Changing a nanobody against an acyl carrier protein

The target is the acyl carrier protein of Sulfuricurvum sp.

Target sequence: MTKQDLITEIEDILQVDEGSLNEETALASLEDWDSLAFISIIALFDKKLSKKVSLDELKQCQSVGDIIALSGI

Starting nanobody, numbered sequentially along the chain: EVQLVESGGGLVQPGGSLRLSCAASGSTVSDLINAWYRQAPGKGRELVAGITPRGLPVYADSVKGRFTISRDNAKNTLYLQMNSLRPEDTAVYYCAFIRLGSRRRPLSHYWGQGTLVTVSS

Co-folded model of the target and the binder:
């Protein structure tokens, strides 16, 4: 899975247009950055990356780039 | 069609325990993300606990060490064991099943109608 693949999955979870996110995008600007997004990303990391991430780690993220950093890609 | 029915709510004293159940039909519990949310009067709905399709549990800080999410695949049922209950745990508890979105299909979620938990002396 590439960084772009992960960004695309995050776009689908957040229900935003393809190509609308980049690593600098502020999560606070996204209306669907909420607990549904958090658990969906946790499930995505678990399924696609076999990586465990916590609610607290996601809540501390400020940008899409922070989420990508948690993935280790 | 996914249908979720919660049960097990009630009145309990502080320090007490309750076990909530969410009976599911129309989908297998292990195929989706399963979660418990709660909504106190006059407040928004908040995540309490979740479990991924692969079985990874997730908890809000306010309930860690007190609540346990689990499921029984044979009964197609999601559970929330709530111990050491506090008055601030008073809320309507909802189970939710969440399917990850894709390019062709937005993220979708299904909710039960809720079960009331009241923690009061």
């Amino acid at each position: 899975m590439t960084k772009q693949d992960l960004i695309t999955e995050i776009e689908d979870i957040l229900q935003v247009d393809e190509g609308s996110l980049n690593e600098e995008t502020a999560l606070a600007s996204l209306e669907d950055w909420d607990s549904l997004a958090f658990i969906s990303i946790i499930a995505l990391f678990d399924k696609k990356l076999s990586k465990k991430v916590s609610l607290d780690e996601l809540k501390q993220c400020q940008s899409v780039g922070d989420i990508i950093a948690l993935s280790g890609i | 069609e996914v249908q979720l029915v919660e049960s097990g709510g009630g009145l309990v004293q502080p320090g007490g325990s309750l076990r909530l159940s969410c009976a599911a039909s129309g989908s297998t519990v292990s195929d989706l993300i399963n979660a418990w949310y709660r909504q106190a009067p006059g407040k928004g709905r908040e995540l309490v606990a979740g479990i991924t399709p692969r079985g990874l549990p997730v908890y809000a800080d306010s309930v860690k060490g007190r609540f346990t999410i689990s499921r029984d695949n044979a009964k197609n049922t999601l559970y929330l064991q709530m111990n050491s209950l506090r008055p601030e745990d008073t809320a309507v508890y909802y189970c939710a099943f969440i399917r990850l979105g894709s390019r062709r299909r937005p993220l979708s979620h299904y909710w039960g109608q809720g079960t009331l938990v009241t923690v009061s002396s």

All structures and binding effects here come from computation rather than measurement.

Q: Does I33D/R103G in the nanobody do anything to binding?

A: Yes, it is predicted to weaken it greatly. In CDR1, I33 rests on the target's I39 and A43, while aspartate keeps only I39. In CDR3, glycine gives up R103's salt bridge to target E18 and its backbone hydrogen bond to target D12. A charge against a nonpolar patch could be costly, but this mutant cannot separate the two changes.

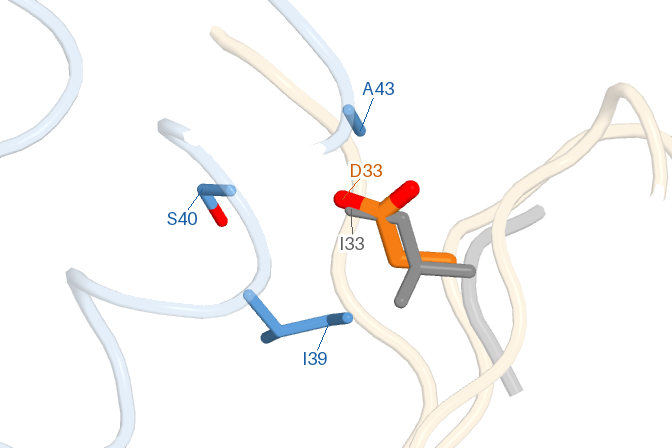
I33D beside target I39, S40 and A43, with the old side chain gray, the new one orange and target residues blue. Throughout, dashed lines are the polar contacts of just the one model drawn; a bond that most other predictions lack is treated as absent in the text.

Q: What does R103I do to the interaction with the target?

A: Nothing notable; the modelled interaction holds. Isoleucine makes no lasting contact, so the links to target D12 and E18 appear dispensable. That points to I33D as the likelier problem in the previous mutant. The starting design remains the parent sequence.

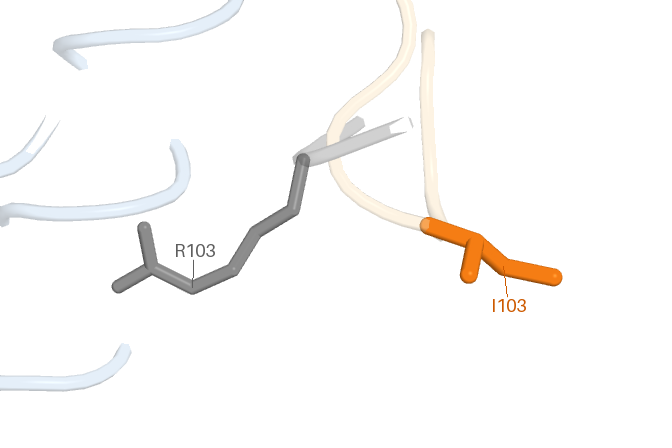
R103I, with the old binder laid onto the new pose and no target residue near enough to draw.

Q: Does the T52I mutant weaken or strengthen association with the target?

A: It weakens it, by prediction. T52 in CDR2 sits against target A43 and hydrogen bonds to target D46. Isoleucine touches both but has no hydroxyl to offer the carboxylate. The nanobody's R54 trades a bond with the D46 backbone for a salt bridge to its side chain, which apparently does not compensate.

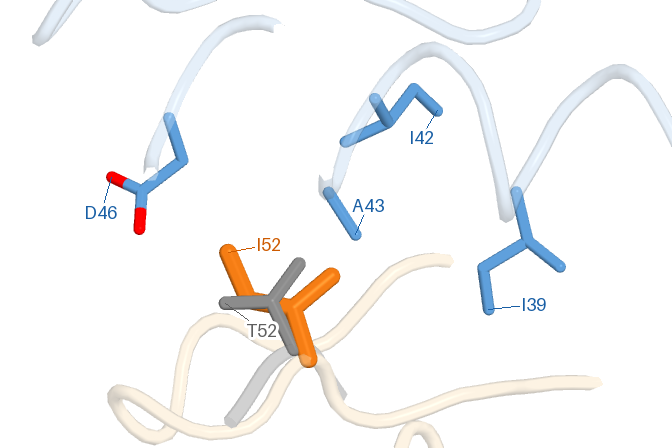
T52I among target I39, I42, A43 and D46.

Q: Does R103P affect binding at all?

A: Not really, it is predicted to be neutral. Proline, like isoleucine, drops arginine's bonds to target D12 and E18 and finds no steady partner. Even a residue that restricts the backbone is tolerated at this spot in CDR3.

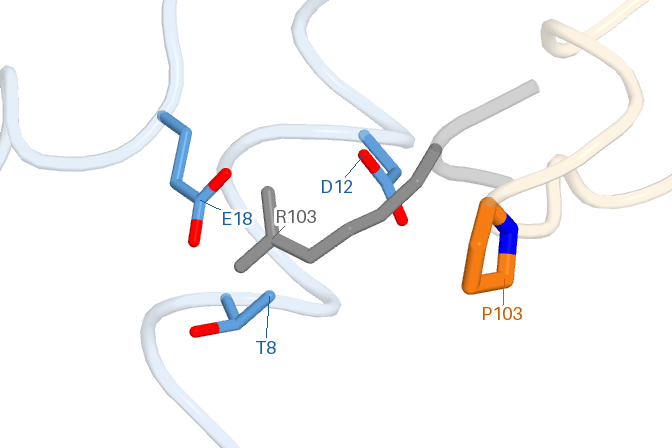
R103P with target T8, D12 and E18.

Q: What happens to the interaction with P53M?

A: It tightens in the model. P53 in CDR2 only grazes target A43, whereas methionine settles against both A43 and K47. A longer, flexible side chain probably helps by reaching helix surface that proline leaves uncovered. P53M joins the parent sequence.

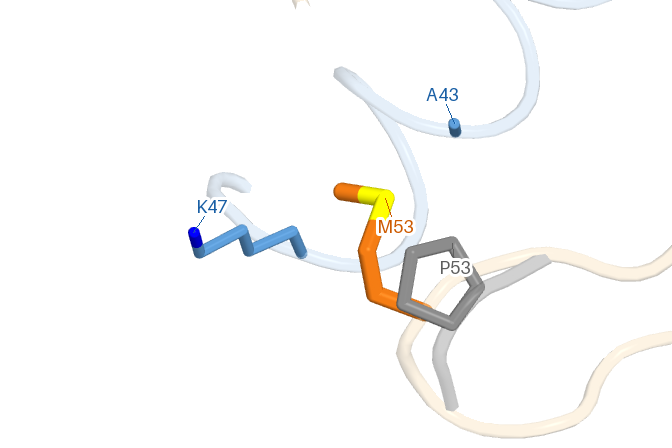
P53M next to target A43 and K47.

Q: Is the association weaker or stronger with G50F/R103L?

A: Much weaker, as computed. G50 in CDR2 hardly meets target I39, and phenylalanine presses on I39 and I42. Nearby contacts rearrange, with the nanobody's I33 leaving target S40 and its L47 leaving target S35. Leucine at 103 loses arginine's current contacts with target T8 and E18. Since other replacements of R103 are harmless, crowding by the ring is the likelier cause, although G50F is not tested alone.

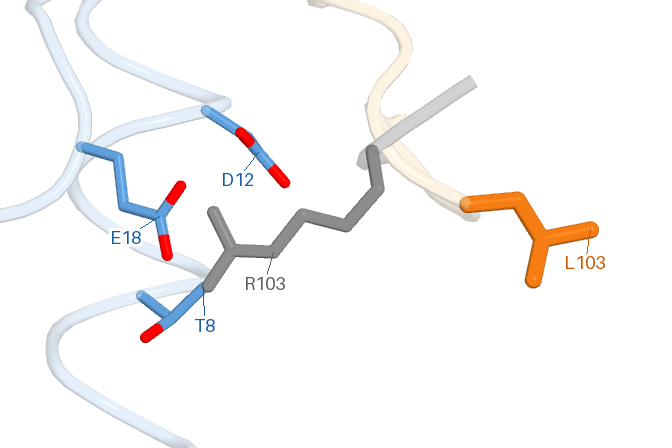
R103L with target T8, D12 and E18.

Q: Does R54L make any difference to binding?

A: Not really, predicted binding stays about level. R54 in CDR2 lies along target D46 and K47 and hydrogen bonds to the target's S50 and D46 backbone. Leucine keeps the packing without those bonds, suggesting that the hydrocarbon part of the side chain may be enough. The parent sequence keeps R54.

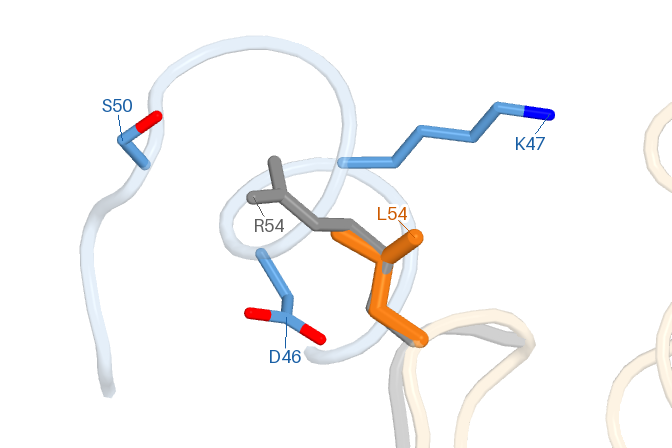
R54L beside target D46, K47 and S50.

Q: What does V58I/H109T do to the interaction?

A: It is expected to tighten it. V58 in CDR2 touches target I42 and L55, and isoleucine's extra carbon extends that to I39, which the nanobody's framework L47 now also meets. In CDR3, threonine largely withdraws from target L36, where H109 rested. Fuller hydrophobic packing is a plausible reason, but the credit belongs to the pair, and both changes are carried forward.

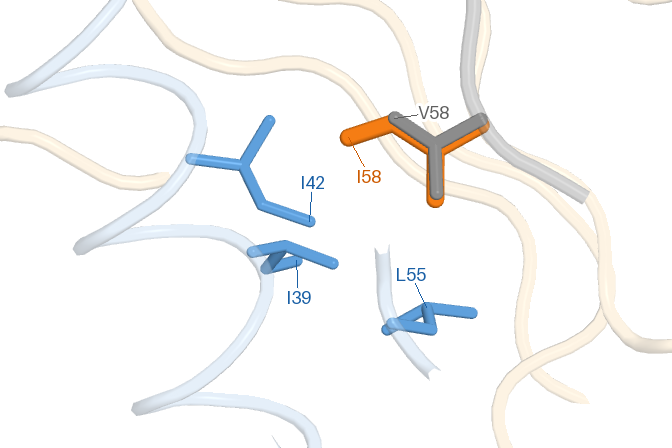
V58I among target I39, I42 and L55.

Q: On this updated parent sequence, does T52I weaken or strengthen the association?

A: It weakens it sharply in the prediction. Isoleucine again stays against target A43 and D46 while losing the hydrogen bond to D46, and this time threonine's contact with target I42 goes too. The same direction on two backgrounds suggests that a small hydroxyl-bearing residue suits this position.

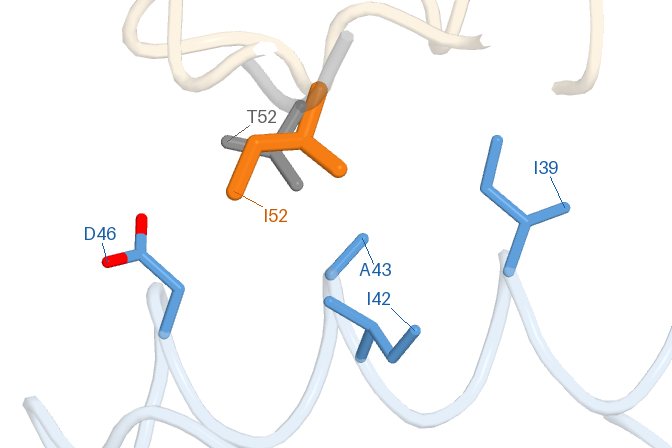
T52I with target I39, I42, A43 and D46.

Q: Does I33L do anything to binding?

A: Not really, the computed effect is neutral. In the parent sequence, I33 contacts target S40 and A43. Leucine keeps both and adds I39, while the nanobody's L100 slips off target I13. Either aliphatic shape seems to fit this stretch of helix, and I33 stays.

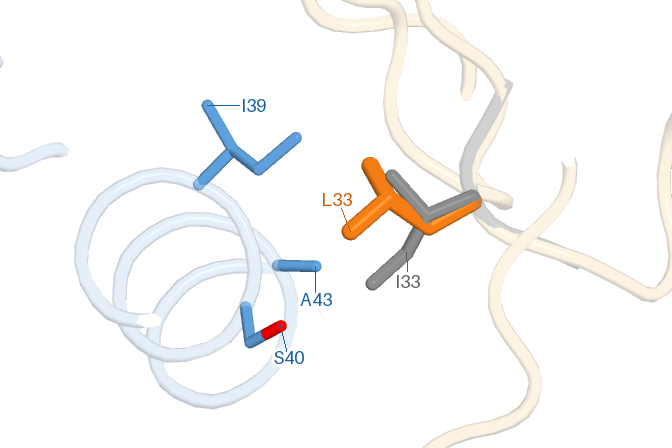
I33L against target I39, S40 and A43.

Q: How does I58W/S102W affect the interaction?

A: It loosens the modelled interaction considerably. Tryptophan at 58 keeps target I39 and I42 but loses L55, as does the nanobody's L47. In CDR3, S102 only brushes target D12, and tryptophan makes merely glancing contact with target E9, D12 and K48. The ring at 58 may be too large for its hydrophobic patch, though either change could be responsible.

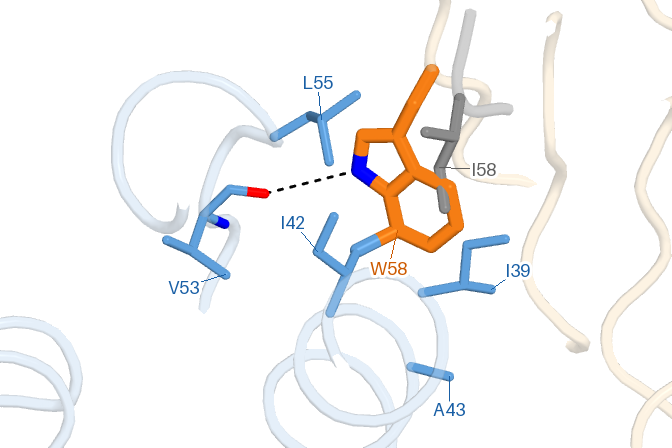
I58W among target I39, I42, A43, V53 and L55.

Q: Does the L100T mutant weaken or strengthen the association?

A: It is predicted to weaken it. L100 in CDR3 spans the target's I13, S40 and L44. The shorter, more polar threonine keeps only S40, so the likely cost is leaving the two hydrophobic residues uncovered. The nanobody's M53 also loses hold of target K47.

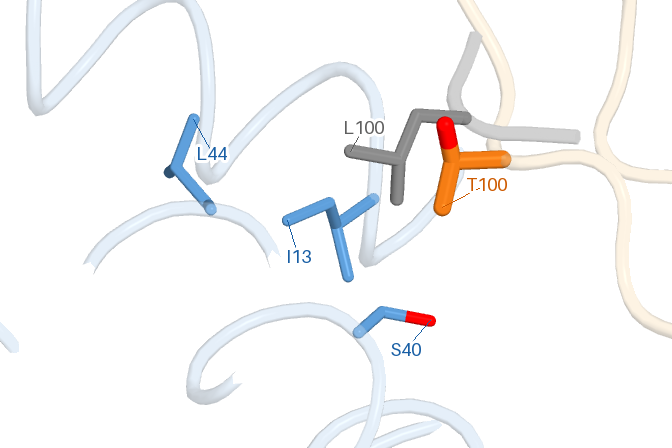
L100T with target I13, S40 and L44.

Q: Does L107Y have any effect on binding?

A: Yes, it strengthens predicted binding. L107 in CDR3 touches just target I13. Tyrosine spreads over target D12, I13, Q15 and S40 and hydrogen bonds to S40, so a ring with a polar tip seems well matched to this mixed surface. The nanobody also gains contacts from I98 to target I39, from W111 to target L36, and from the G101 backbone to target D12, while R103 gives up its salt bridge. L107Y enters the parent sequence.

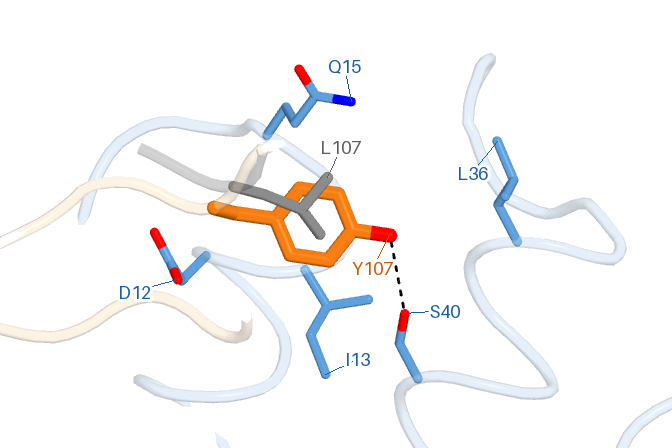
L107Y among target D12, I13, Q15, L36 and S40.

Q: What does M53E do to the interaction with the target?

A: Nothing notable, according to the model. Methionine's packing on target A43 and K47 gives way to a salt bridge with K47, and the nanobody's I33 and R54 lose some packing. Lysine offers both a hydrocarbon stem and a charged tip, which may be why either long side chain serves. M53 is retained.

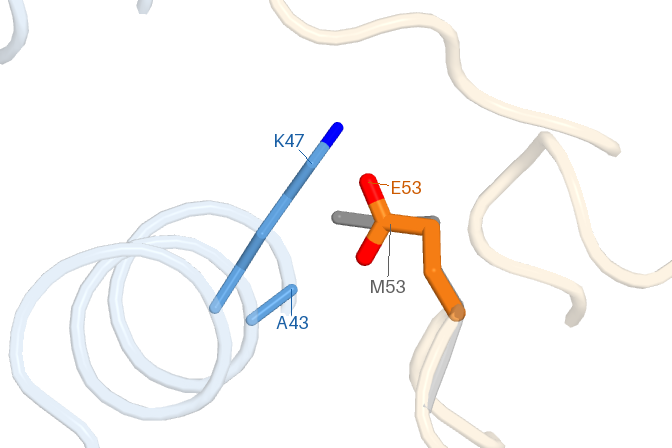
M53E next to target A43 and K47.

Q: Does I33P/A35L weaken or strengthen the association?

A: It weakens it greatly, by prediction. Both changes are in CDR1. I33 covers target I39, S40 and A43, whereas proline reaches only A43. Leucine at 35 presses on target I39, which alanine scarcely touches. Lost coverage, a constrained backbone or crowding could each contribute, and the pair leaves the question open.

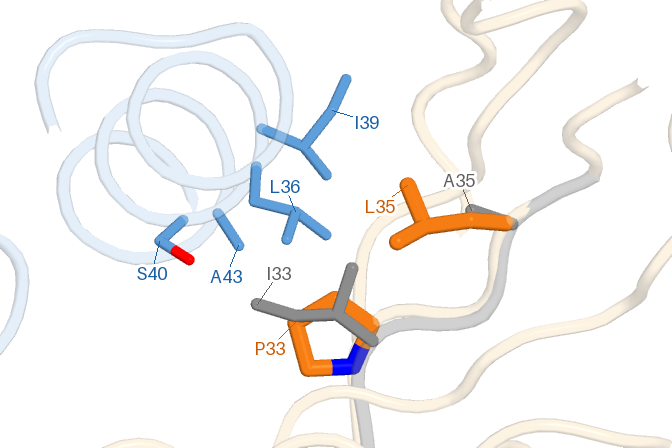
I33P/A35L with target L36, I39, S40 and A43.

Q: Does I98F/G101Y do anything to binding?

A: Yes, it is expected to weaken it severely. In CDR3, phenylalanine contacts the same target L36 and I39 as I98. Tyrosine loses G101's backbone hydrogen bond to target D12 and only skims target E9, D12 and Q15, though the nanobody's R103 picks up a bond to D12. Its I33 and I58 both leave target I39, hinting that added bulk disturbs the fit, but neither change can be blamed alone.

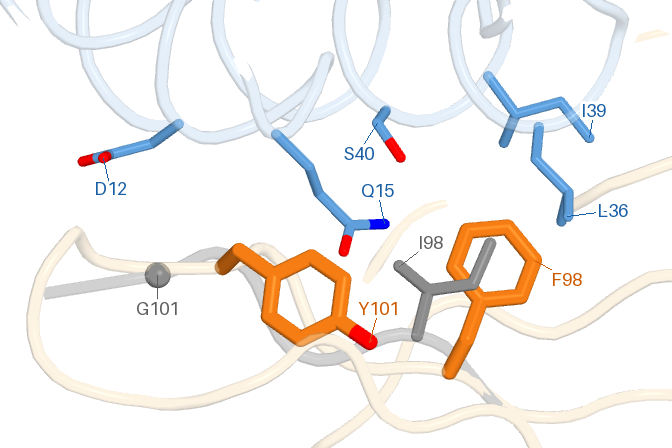
I98F/G101Y with target D12, Q15, L36, I39 and S40.

Q: What becomes of the interaction with L100V?

A: It loosens a great deal in the model. Valine keeps target I13 and S40 but falls short of L44, and the nanobody's M53, I98 and G101 lose contacts as well. Threonine also misses L44, so being hydrophobic is apparently not enough here: the position seems to need leucine's reach and shape.

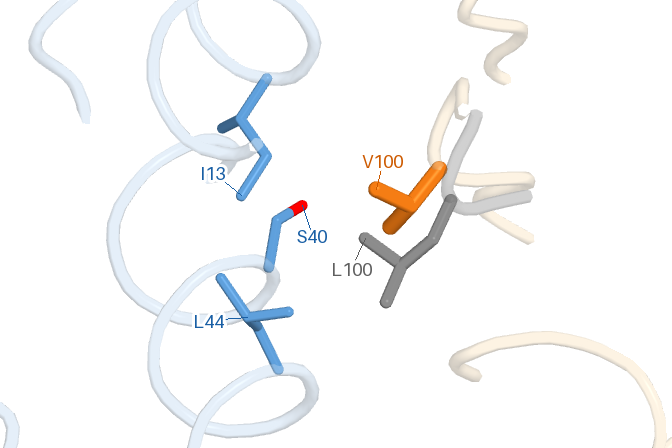
L100V with target I13, S40 and L44.

Q: Does the Y59E mutant weaken or strengthen the association?

A: Neither, as computed. Tyrosine and glutamate at this CDR2 position both make only marginal contact with target L55, so there is probably little to gain or lose. The parent sequence keeps Y59.

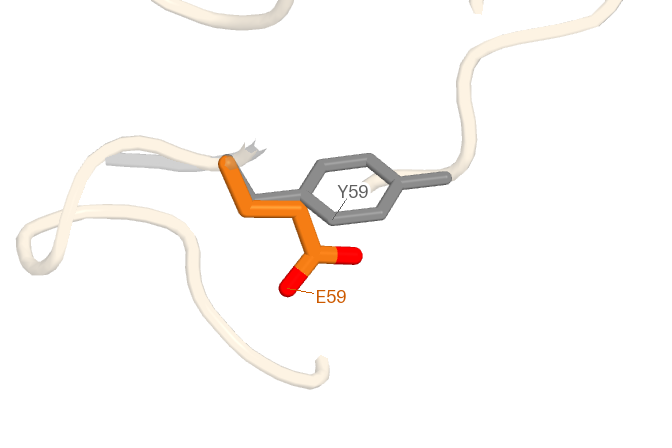
Y59E, with no target residue close enough to draw.

The best design overall carries P53M/V58I/L107Y/H109T. It is predicted to bind far better than the starting nanobody, with a confidently modelled interface.

Final sequence: EVQLVESGGGLVQPGGSLRLSCAASGSTVSDLINAWYRQAPGKGRELVAGITMRGLPIYADSVKGRFTISRDNAKNTLYLQMNSLRPEDTAVYYCAFIRLGSRRRPYSTYWGQGTLVTVSS

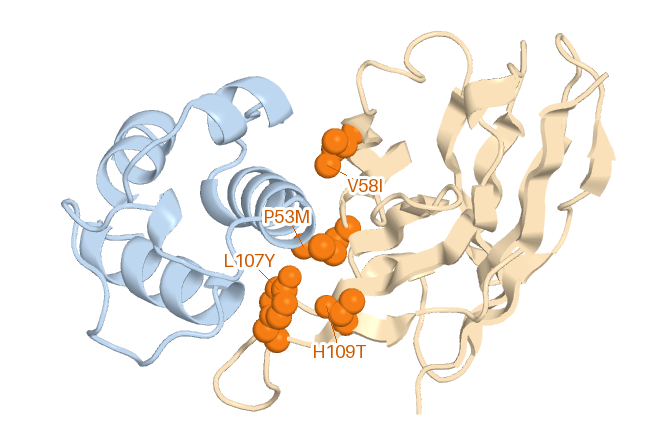
The whole final complex, with the target pale blue, the binder pale orange and side chains that differ from the start as orange spheres.

The predictions favor a binder that covers the target's helical face from S35 to K47 with well-sized, mostly aliphatic side chains. On the nanobody, that means isoleucine or leucine at 33 over target I39, S40 and A43, and leucine at 100 reaching target I13 and L44. Isoleucine at 58, favored together with T109, covers target I39, I42 and L55. The nanobody's Y37, L47, I98 and W111 complete the contacts around target S35, L36 and I39, though none is tested alone.

Polar groups are favored at particular spots: threonine at nanobody position 52, bonding to target D46, and tyrosine at 107, bonding to target S40 while lying across D12, I13 and Q15. Position 53 does well with a long side chain that reaches target K47, either methionine or glutamate. Nanobody positions 54, 59 and 103 tolerate the single changes tried, so their polar groups appear optional.

The clearest things to avoid, on these predictions, are shortening the nanobody's L100 and replacing its T52 with isoleucine. Aspartate or proline at 33 and extra bulk at 35, 50, 58, 98, 101 or 102 also call for caution, with tryptophan the concern at 58, but that evidence comes only from paired changes.